The target is a DUF2849 domain-containing protein from Ferrovibrio: MAKAPKLNSQPQIVTANDLRSGDTVYLTVTGGWTRRIAEAAVVANVEAGAALLAEAEAQAKQNIVVAPYLIPVDASVTPPKPIQYREVLRAEGPSTETRPAA

The starting antibody Fv, numbered sequentially along each chain: VH: QVQLVQSGAEVKKPGASVKVSCKASGYTFTDYAINWMRQAPGQGLEWMGWIYPDSGVTTYADKFQGRVTFTLDTSISTAYMELSRLRSDDTAVYYCARRVYGRGIRYVLDIWGQGTLVTVSS VL: DVVMTQSPLSLPVTLGQPASISCRSSQSLVDSNGNSLLHWYLQKPGQSPQLLIYEASKRASGVPDRFSGSGSGTDFTLKISRVEAEDVGVYYCMQRLLFKYTFGQGTKLEIK

Predicted complex (target, then binder):
Amino acid sequence: MAKAPKLNSQPQIVTANDLRSGDTVYLTVTGGWTRRIAEAAVVANVEAGAALLAEAEAQAKQNIVVAPYLIPVDASVTPPKPIQYREVLRAEGPSTETRPAA
Amino acid sequence: QVQLVQSGAEVKKPGASVKVSCKASGYTFTDYAINWMRQAPGQGLEWMGWIYPDSGVTTYADKFQGRVTFTLDTSISTAYMELSRLRSDDTAVYYCARRVYGRGIRYVLDIWGQGTLVTVSS
Amino acid sequence: DVVMTQSPLSLPVTLGQPASISCRSSQSLVDSNGNSLLHWYLQKPGQSPQLLIYEASKRASGVPDRFSGSGSGTDFTLKISRVEAEDVGVYYCMQRLLFKYTFGQGTKLEIK
């Protein structure tokens, strides 16, 4: 577990909820959204995540997704694993696949 | 109705800077990213980067990193592109374009400005 | 960075005949949902570029059905079934990966 500055220095992905389905989704390198965290675009830290988040916020204004935000992940494993337990649970929730994406 | 209008042609000497404006009308300026491209005489289109007016976040193409700066004046719905340390091979028509999102049409540059010729010569 | 390669770069065509333009990407442009992030633009003489085909195969509003796009992964094709005089200009493919855009070199279509 990193201190607050260390969380910002951890790799990041963007998560949101799909506007229509309510599913937990992750932003991909193509700018699309996936229910599988393994397909999420990973950036090195919060600063590198600014472009990722701006893309997601633009899509939220166009009613594609709701409430996009950056989350820290452990990218040393495949698929990346969220550092925060609530985000692990969101990845495994009933609106996703029947089990966490690999 | 929806349009992007750019500032007029410029003639600059090598080593100078140029600032091109791009004024938006007919839509909510802060809802869409503005992309910048250029086209040298007889050459193809080259993407320079984008700015998202809502947050001010920018992305620059690697070739231009360190020489180009995108800025905004949201009170007049205007984006600016400034290119510094000009060289003769920066002579080009510079374009701004709006990036659109929506169901069925994603990540396209739907509305382009008319272009601004920048000539760099001694 | 993604490299986009178009061929041919110059395309003289007889009126009424078909034309075909190829675009190749150094990386796959298809996402996990099957969407292609490959778009085609036409720049008519003296004009700004205009959107022609988006997501590889979808025609933009007002584009005649003689224009069609196809392809997947790294190889994409724009076809014009019967070339008309108003089709003259430079055709560009464009991709968007990692929130960055890349244009192909352009294909100049001319009536011979």

All structures and outcomes here are computed predictions, and none has been checked by experiment.

Round 1 tries heavy-chain Asp31Ser/light-chain Arg96Lys. The original residues form salt bridges with target Lys61 and Glu55, respectively. Will the pair let the binder engage the target more strongly?

Prediction: No, about as strongly. Lys96 keeps the Glu55 bridge, Ser31 lets go of Lys61, and light-chain Asn33 loses its hydrogen bond to the backbone of target Trp33. The starting sequence remains the working design.

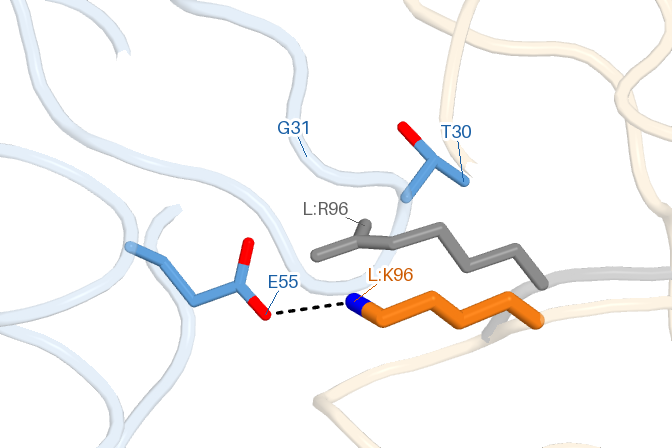
Light-chain Arg96Lys near target Thr30, Gly31 and Glu55, with the old side chain gray, the new one orange and target residues blue. Each close-up shows one of several predicted models, with close polar atoms joined by dashes; the text goes by what most predictions agree on, which may be fewer bonds.

Round 2 takes heavy-chain Asp31Ser alone, replacing a salt-bridge partner of target Lys61. How does its binding compare with the working design's?

Prediction: It binds comparably. Ser31 makes no lasting contact, while heavy-chain Tyr107 gains a hydrogen bond to target Glu55. The bridge may be dispensable because heavy-chain Asp54 also pairs with Lys61. The mutation is not kept.

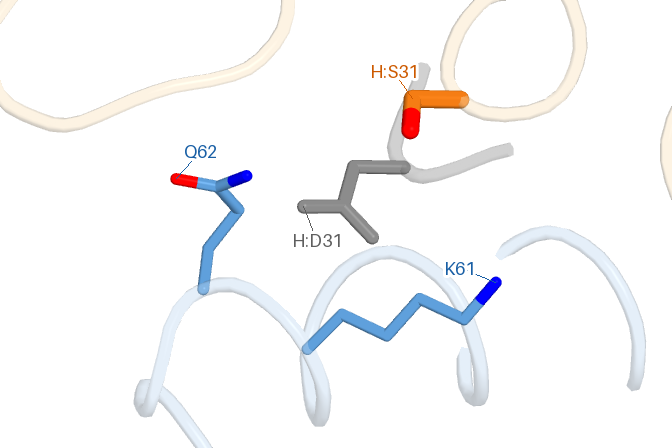
Heavy-chain Asp31Ser beside target Lys61 and Gln62.

Round 3 is heavy-chain Tyr52Met, where the tyrosine rests against Ala54 and Ala58 on a target helix. How does this variant stack up against the working design?

Prediction: Roughly level. Methionine holds Ala54 but not Ala58, and heavy-chain Tyr101 stops packing against target Glu55. A flexible hydrophobic side chain seems an adequate cover for this alanine patch. Tyr52 stays.

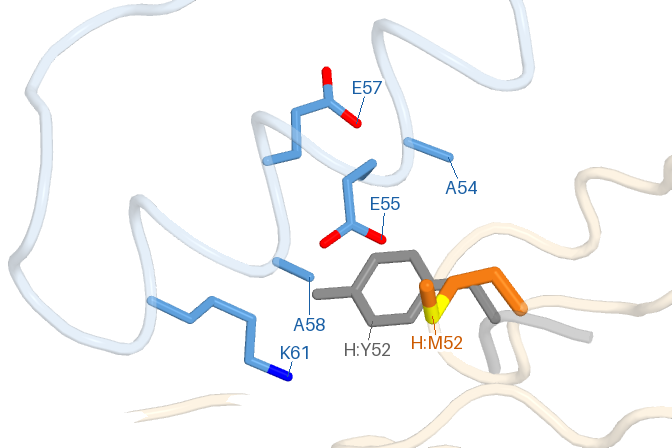
Heavy-chain Tyr52Met with target Ala54, Glu57 and Ala58.

Round 4 brings light-chain Asp31Thr, at a residue lying against Thr30 in a target loop. Would this be a step backward?

Prediction: Yes, binding worsens. The modelled complex is too uncertain to show new contacts. Threonine removes a charge and branches close to the backbone, and either change might disturb the fit. Asp31 stays.

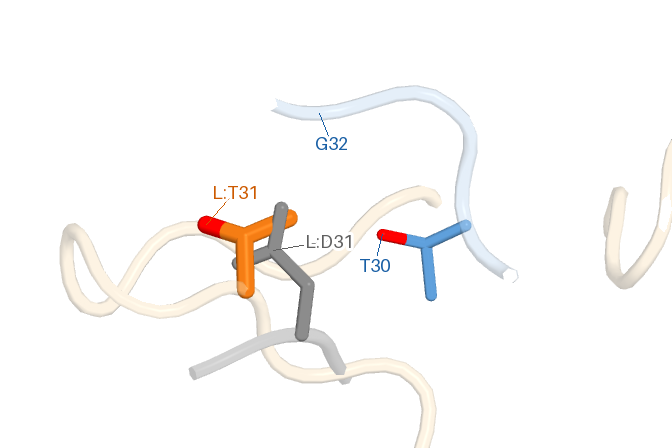
Light-chain Asp31Thr near target Thr30 and Gly32.

Round 5 combines heavy-chain Arg103Glu/light-chain Asn33Phe. Arg103 has no consistent partner, while Asn33 hydrogen-bonds to the backbone of target Trp33. Is binding increased, decreased or unchanged?

Prediction: Decreased. No reliable placement of the binder emerges. Phenylalanine's bulky side chain cannot hydrogen-bond as asparagine's does, but the charge reversal could also be responsible. Both are dropped.

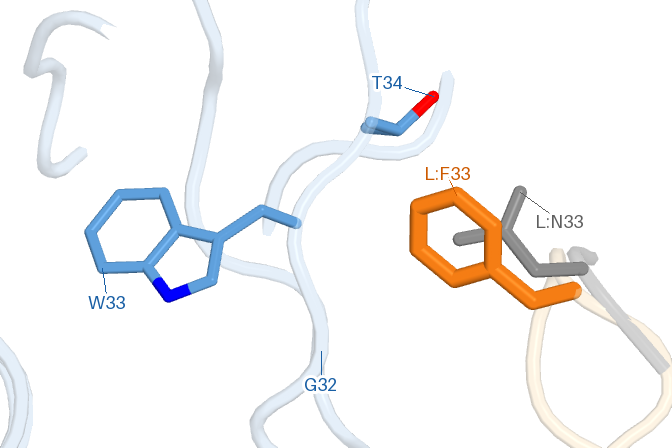
Light-chain Asn33Phe with target Gly32, Trp33 and Thr34.

Round 6 tries heavy-chain Arg103His, replacing that same unpartnered arginine. How does this alter the way the binder recognises the target?

Prediction: Recognition is essentially unchanged. Histidine only grazes target Gln62, so presumably little is gained or lost. Arg103 stays.

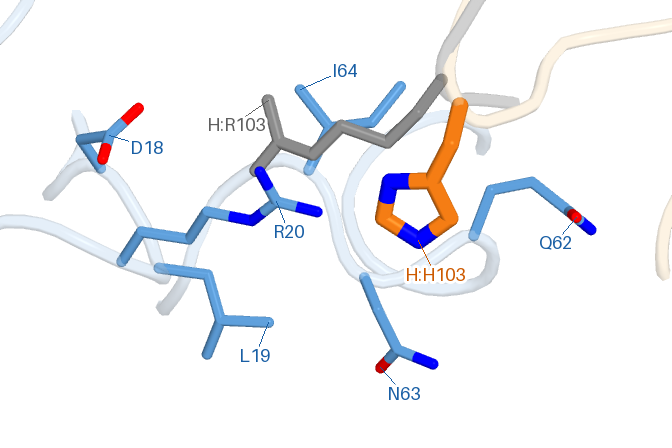
Heavy-chain Arg103His near target Asp18, Arg20, Gln62 and Ile64.

Round 7 is light-chain Leu98Ile. The leucine nestles against target Val29, and their backbones share a hydrogen bond. Will the mutation let the binder engage more strongly?

Prediction: No, about as strongly. Isoleucine keeps those interactions and reaches target Leu27, Leu52 and Glu55, while heavy-chain Tyr107 gains a hydrogen bond to Glu55. The added contacts bring no clear benefit, suggesting that either aliphatic side chain serves. Leu98 stays.

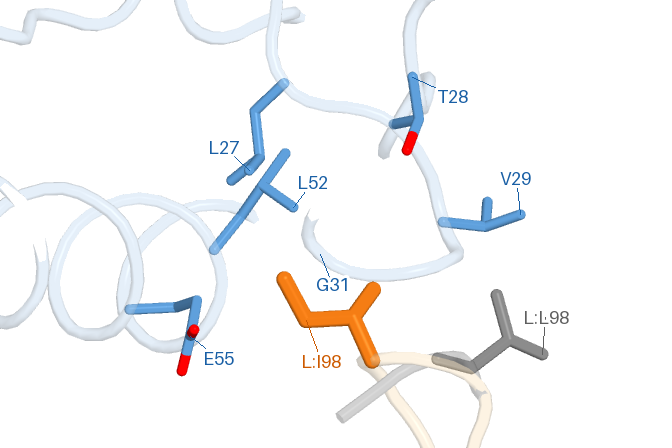
Light-chain Leu98Ile among target Leu27, Val29, Leu52 and Glu55.

Round 8 makes heavy-chain Tyr32Gln, where the tyrosine just brushes target Gln62. How does binding compare with the working design's?

Prediction: It binds comparably. Gln32 finds no steady partner. Heavy-chain Tyr107 stops packing against target Gly31, and light-chain Asn33 and Arg96 lose their bonds to target Trp33 and Glu55. The contacts don't explain why these losses cost so little. The mutation is set aside.

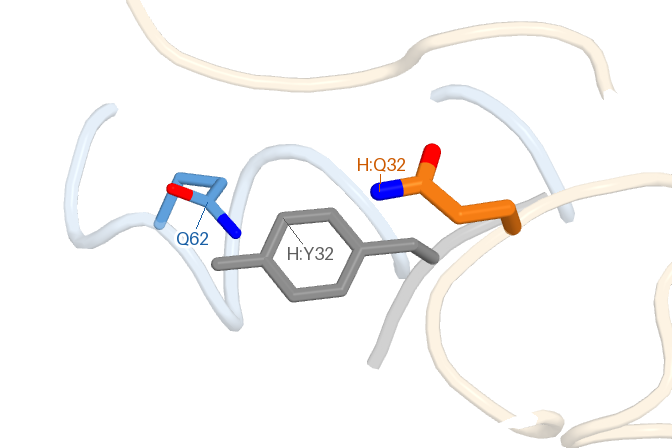
Heavy-chain Tyr32Gln beside target Gln62.

Round 9 takes light-chain Arg96Lys alone, at the salt bridge to target Glu55. How does this variant stack up against the working design?

Prediction: Ahead of it. Lysine keeps the bridge, and light-chain Asn33 again loses its bond to target Trp33. The smaller charged group may fit better beside Glu55, though the contacts don't reveal why no gain appears alongside heavy-chain Asp31Ser in round 1. Lys96 joins the working design.

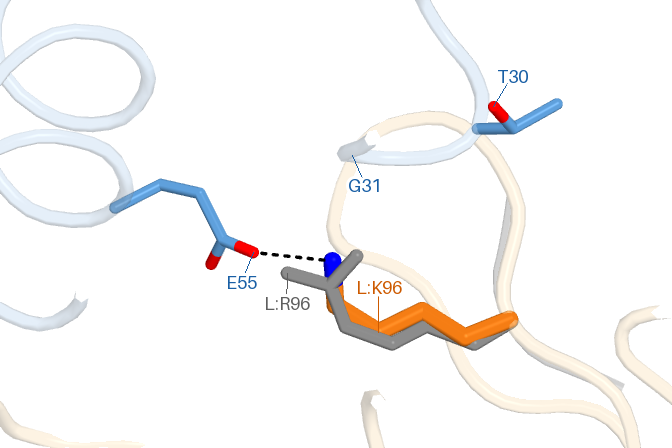
Light-chain Arg96Lys with target Thr30, Gly31 and Glu55.

Round 10 pairs light-chain Asn33Asp/Leu97Ile. Asn33 now only skims target Trp33, and Leu97 leans on target Thr30. Would the pair be a step backward?

Prediction: No, a step forward. Asp33 has no stable contact, and Ile97 lightly touches target Val29 and Thr30. Target Gln62 trades a hydrogen bond with the backbone of heavy-chain Tyr101 for one with heavy-chain Tyr32. These shifts don't clearly explain the gain, and neither mutation can claim it alone. Both are carried forward.

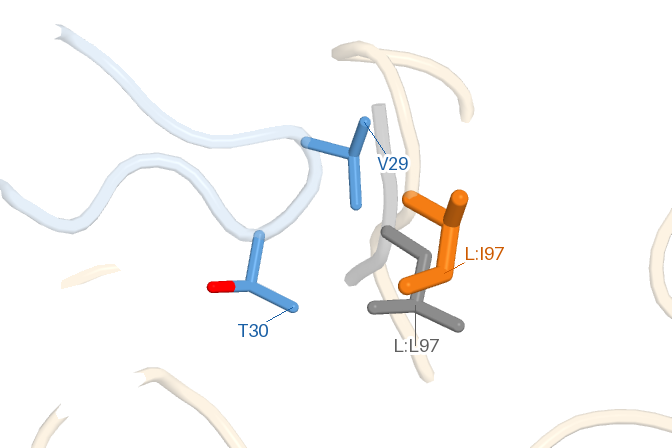
Light-chain Leu97Ile beside target Val29 and Thr30.

Round 11 introduces heavy-chain Gly104Asp, at a CDR-H3 position with no regular target contact. Is binding increased, decreased or unchanged?

Prediction: Increased. Aspartate has no regular contact either, but light-chain Asp31 gains hydrogen bonds to target Thr28 and Thr30. Heavy-chain Tyr101 shifts from target Ala58 to Ile64, and heavy-chain Tyr32 loses its bond to target Gln62. Replacing a flexible glycine may help indirectly by restricting the loop's shape. Asp104 is kept.

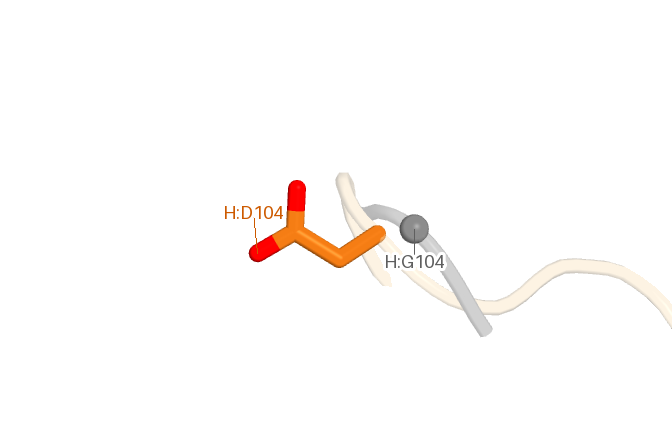
Heavy-chain Gly104Asp, with no target residue near enough to draw.

Round 12 is light-chain Leu37Gln, where the leucine sits against target Thr30. How does this alter recognition?

Prediction: Recognition is much the same. Glutamine still meets Thr30, whose partly polar side chain probably accepts either neighbour. Heavy-chain Arg103 gains a salt bridge to target Asp18, and heavy-chain Tyr101 returns from target Ile64 to Ala58. Leu37 stays.

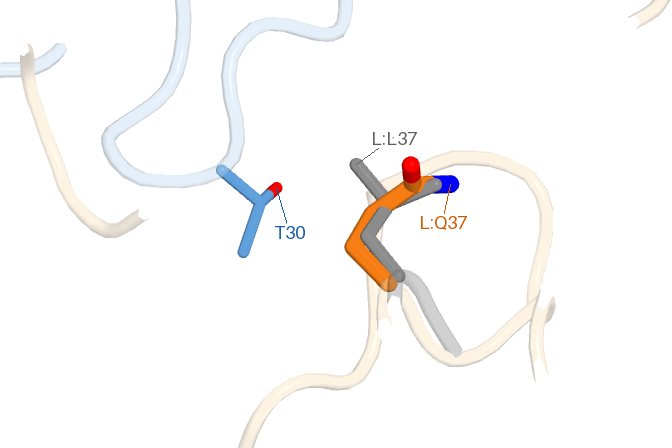
Light-chain Leu37Gln beside target Thr30.

Round 13 tries heavy-chain Asp54Phe. The aspartate lies along target Lys61 and pairs with its charge. Will the mutation let the binder engage more strongly?

Prediction: No, about as strongly. The salt bridge goes, but the ring rests against Lys61, whose hydrocarbon stem may offer enough packing to compensate. Asp54 stays.

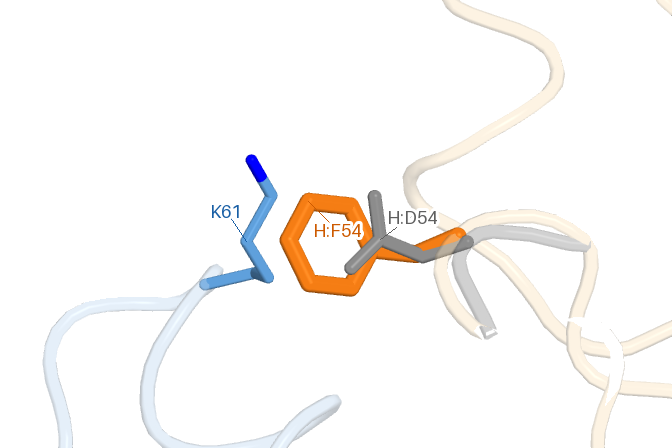
Heavy-chain Asp54Phe beside target Lys61.

Round 14 makes heavy-chain Arg99Ala, at a CDR-H3 residue salt-bridged to target Glu55. How does binding compare with the working design's?

Prediction: It binds better. Alanine makes no lasting contact, but light-chain Lys96 now packs against Glu55 as well as bridging it. Light-chain Ile97 settles onto target Thr30 and heavy-chain Tyr101 moves from target Ile64 to Ala58, while light-chain Asp31 loses its bond to target Thr28. Removing the arginine may relieve a crowding of positive side chains around Glu55. Ala99 is kept.

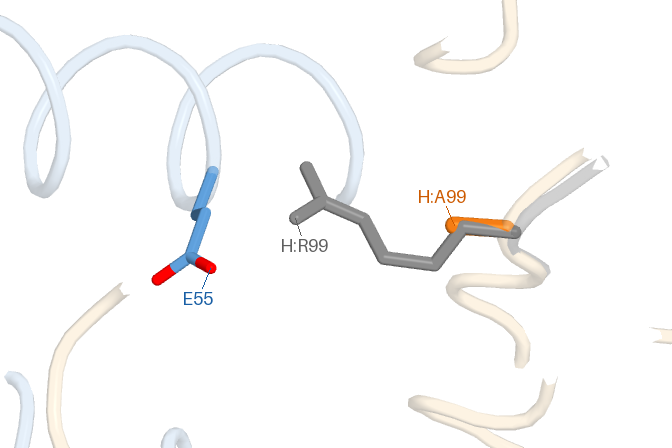
Heavy-chain Arg99Ala near target Glu55.

Round 15 combines heavy-chain Tyr52Ile/Asp54Ser. Tyr52 now covers target Ala54, Glu57 and Ala58, and Asp54 lies against and salt-bridges target Lys61. How does this variant stack up against the working design?

Prediction: Far behind it. Ile52 reaches only Ala54, Ser54 touches Lys61 without a charge pair, and heavy-chain Val57 leaves target Ala50. Each position tolerates a different substitution in earlier rounds, so the cause may be these smaller side chains or the loosening of neighbouring contacts together. Neither is kept.

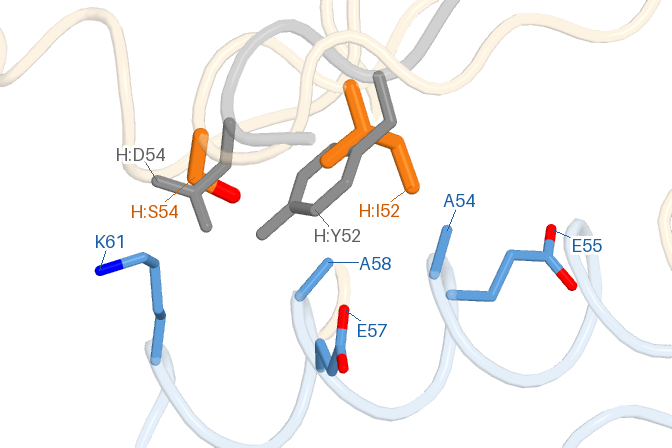
Heavy-chain Tyr52Ile/Asp54Ser with target Ala54, Glu57, Ala58 and Lys61.

The best design comes from round 14 and is predicted to bind far better than the start. It carries heavy-chain Arg99Ala/Gly104Asp and light-chain Asn33Asp/Arg96Lys/Leu97Ile, and its interface is modelled with confidence.

Its sequence: VH: QVQLVQSGAEVKKPGASVKVSCKASGYTFTDYAINWMRQAPGQGLEWMGWIYPDSGVTTYADKFQGRVTFTLDTSISTAYMELSRLRSDDTAVYYCARAVYGRDIRYVLDIWGQGTLVTVSS VL: DVVMTQSPLSLPVTLGQPASISCRSSQSLVDSDGNSLLHWYLQKPGQSPQLLIYEASKRASGVPDRFSGSGSGTDFTLKISRVEAEDVGVYYCMQKILFKYTFGQGTKLEIK

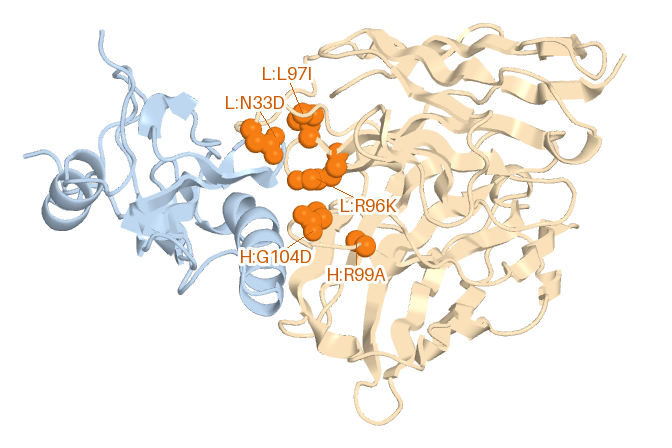
The final complex, with the target pale blue, the binder pale orange and the mutated side chains as orange spheres.

So what does this target want? At target Glu55, the predictions favor a lysine at light-chain 96, with a small residue at heavy-chain 99. Along the surrounding helix, they favor broad aromatic cover from heavy-chain Trp50, Tyr52, Tyr101 and Tyr107 and light-chain Phe99. Heavy-chain Asp31 and Asp54 pair with target Lys61, though either bridge alone appears dispensable.

At the target's Val29 and Thr30, the predictions favor aliphatic side chains at light-chain 97 and 98, a backbone hydrogen bond from 98, and aspartate at light-chain 31. Residues without direct contact matter too: aspartate is favored over glycine at heavy-chain 104, while light-chain Asp33 and Ile97 are supported only as a pair.

The changes to avoid, on these predictions, are threonine at light-chain 31, glutamate at heavy-chain 103 combined with phenylalanine at light-chain 33, and shrinking heavy-chain 52 and 54 together to isoleucine and serine.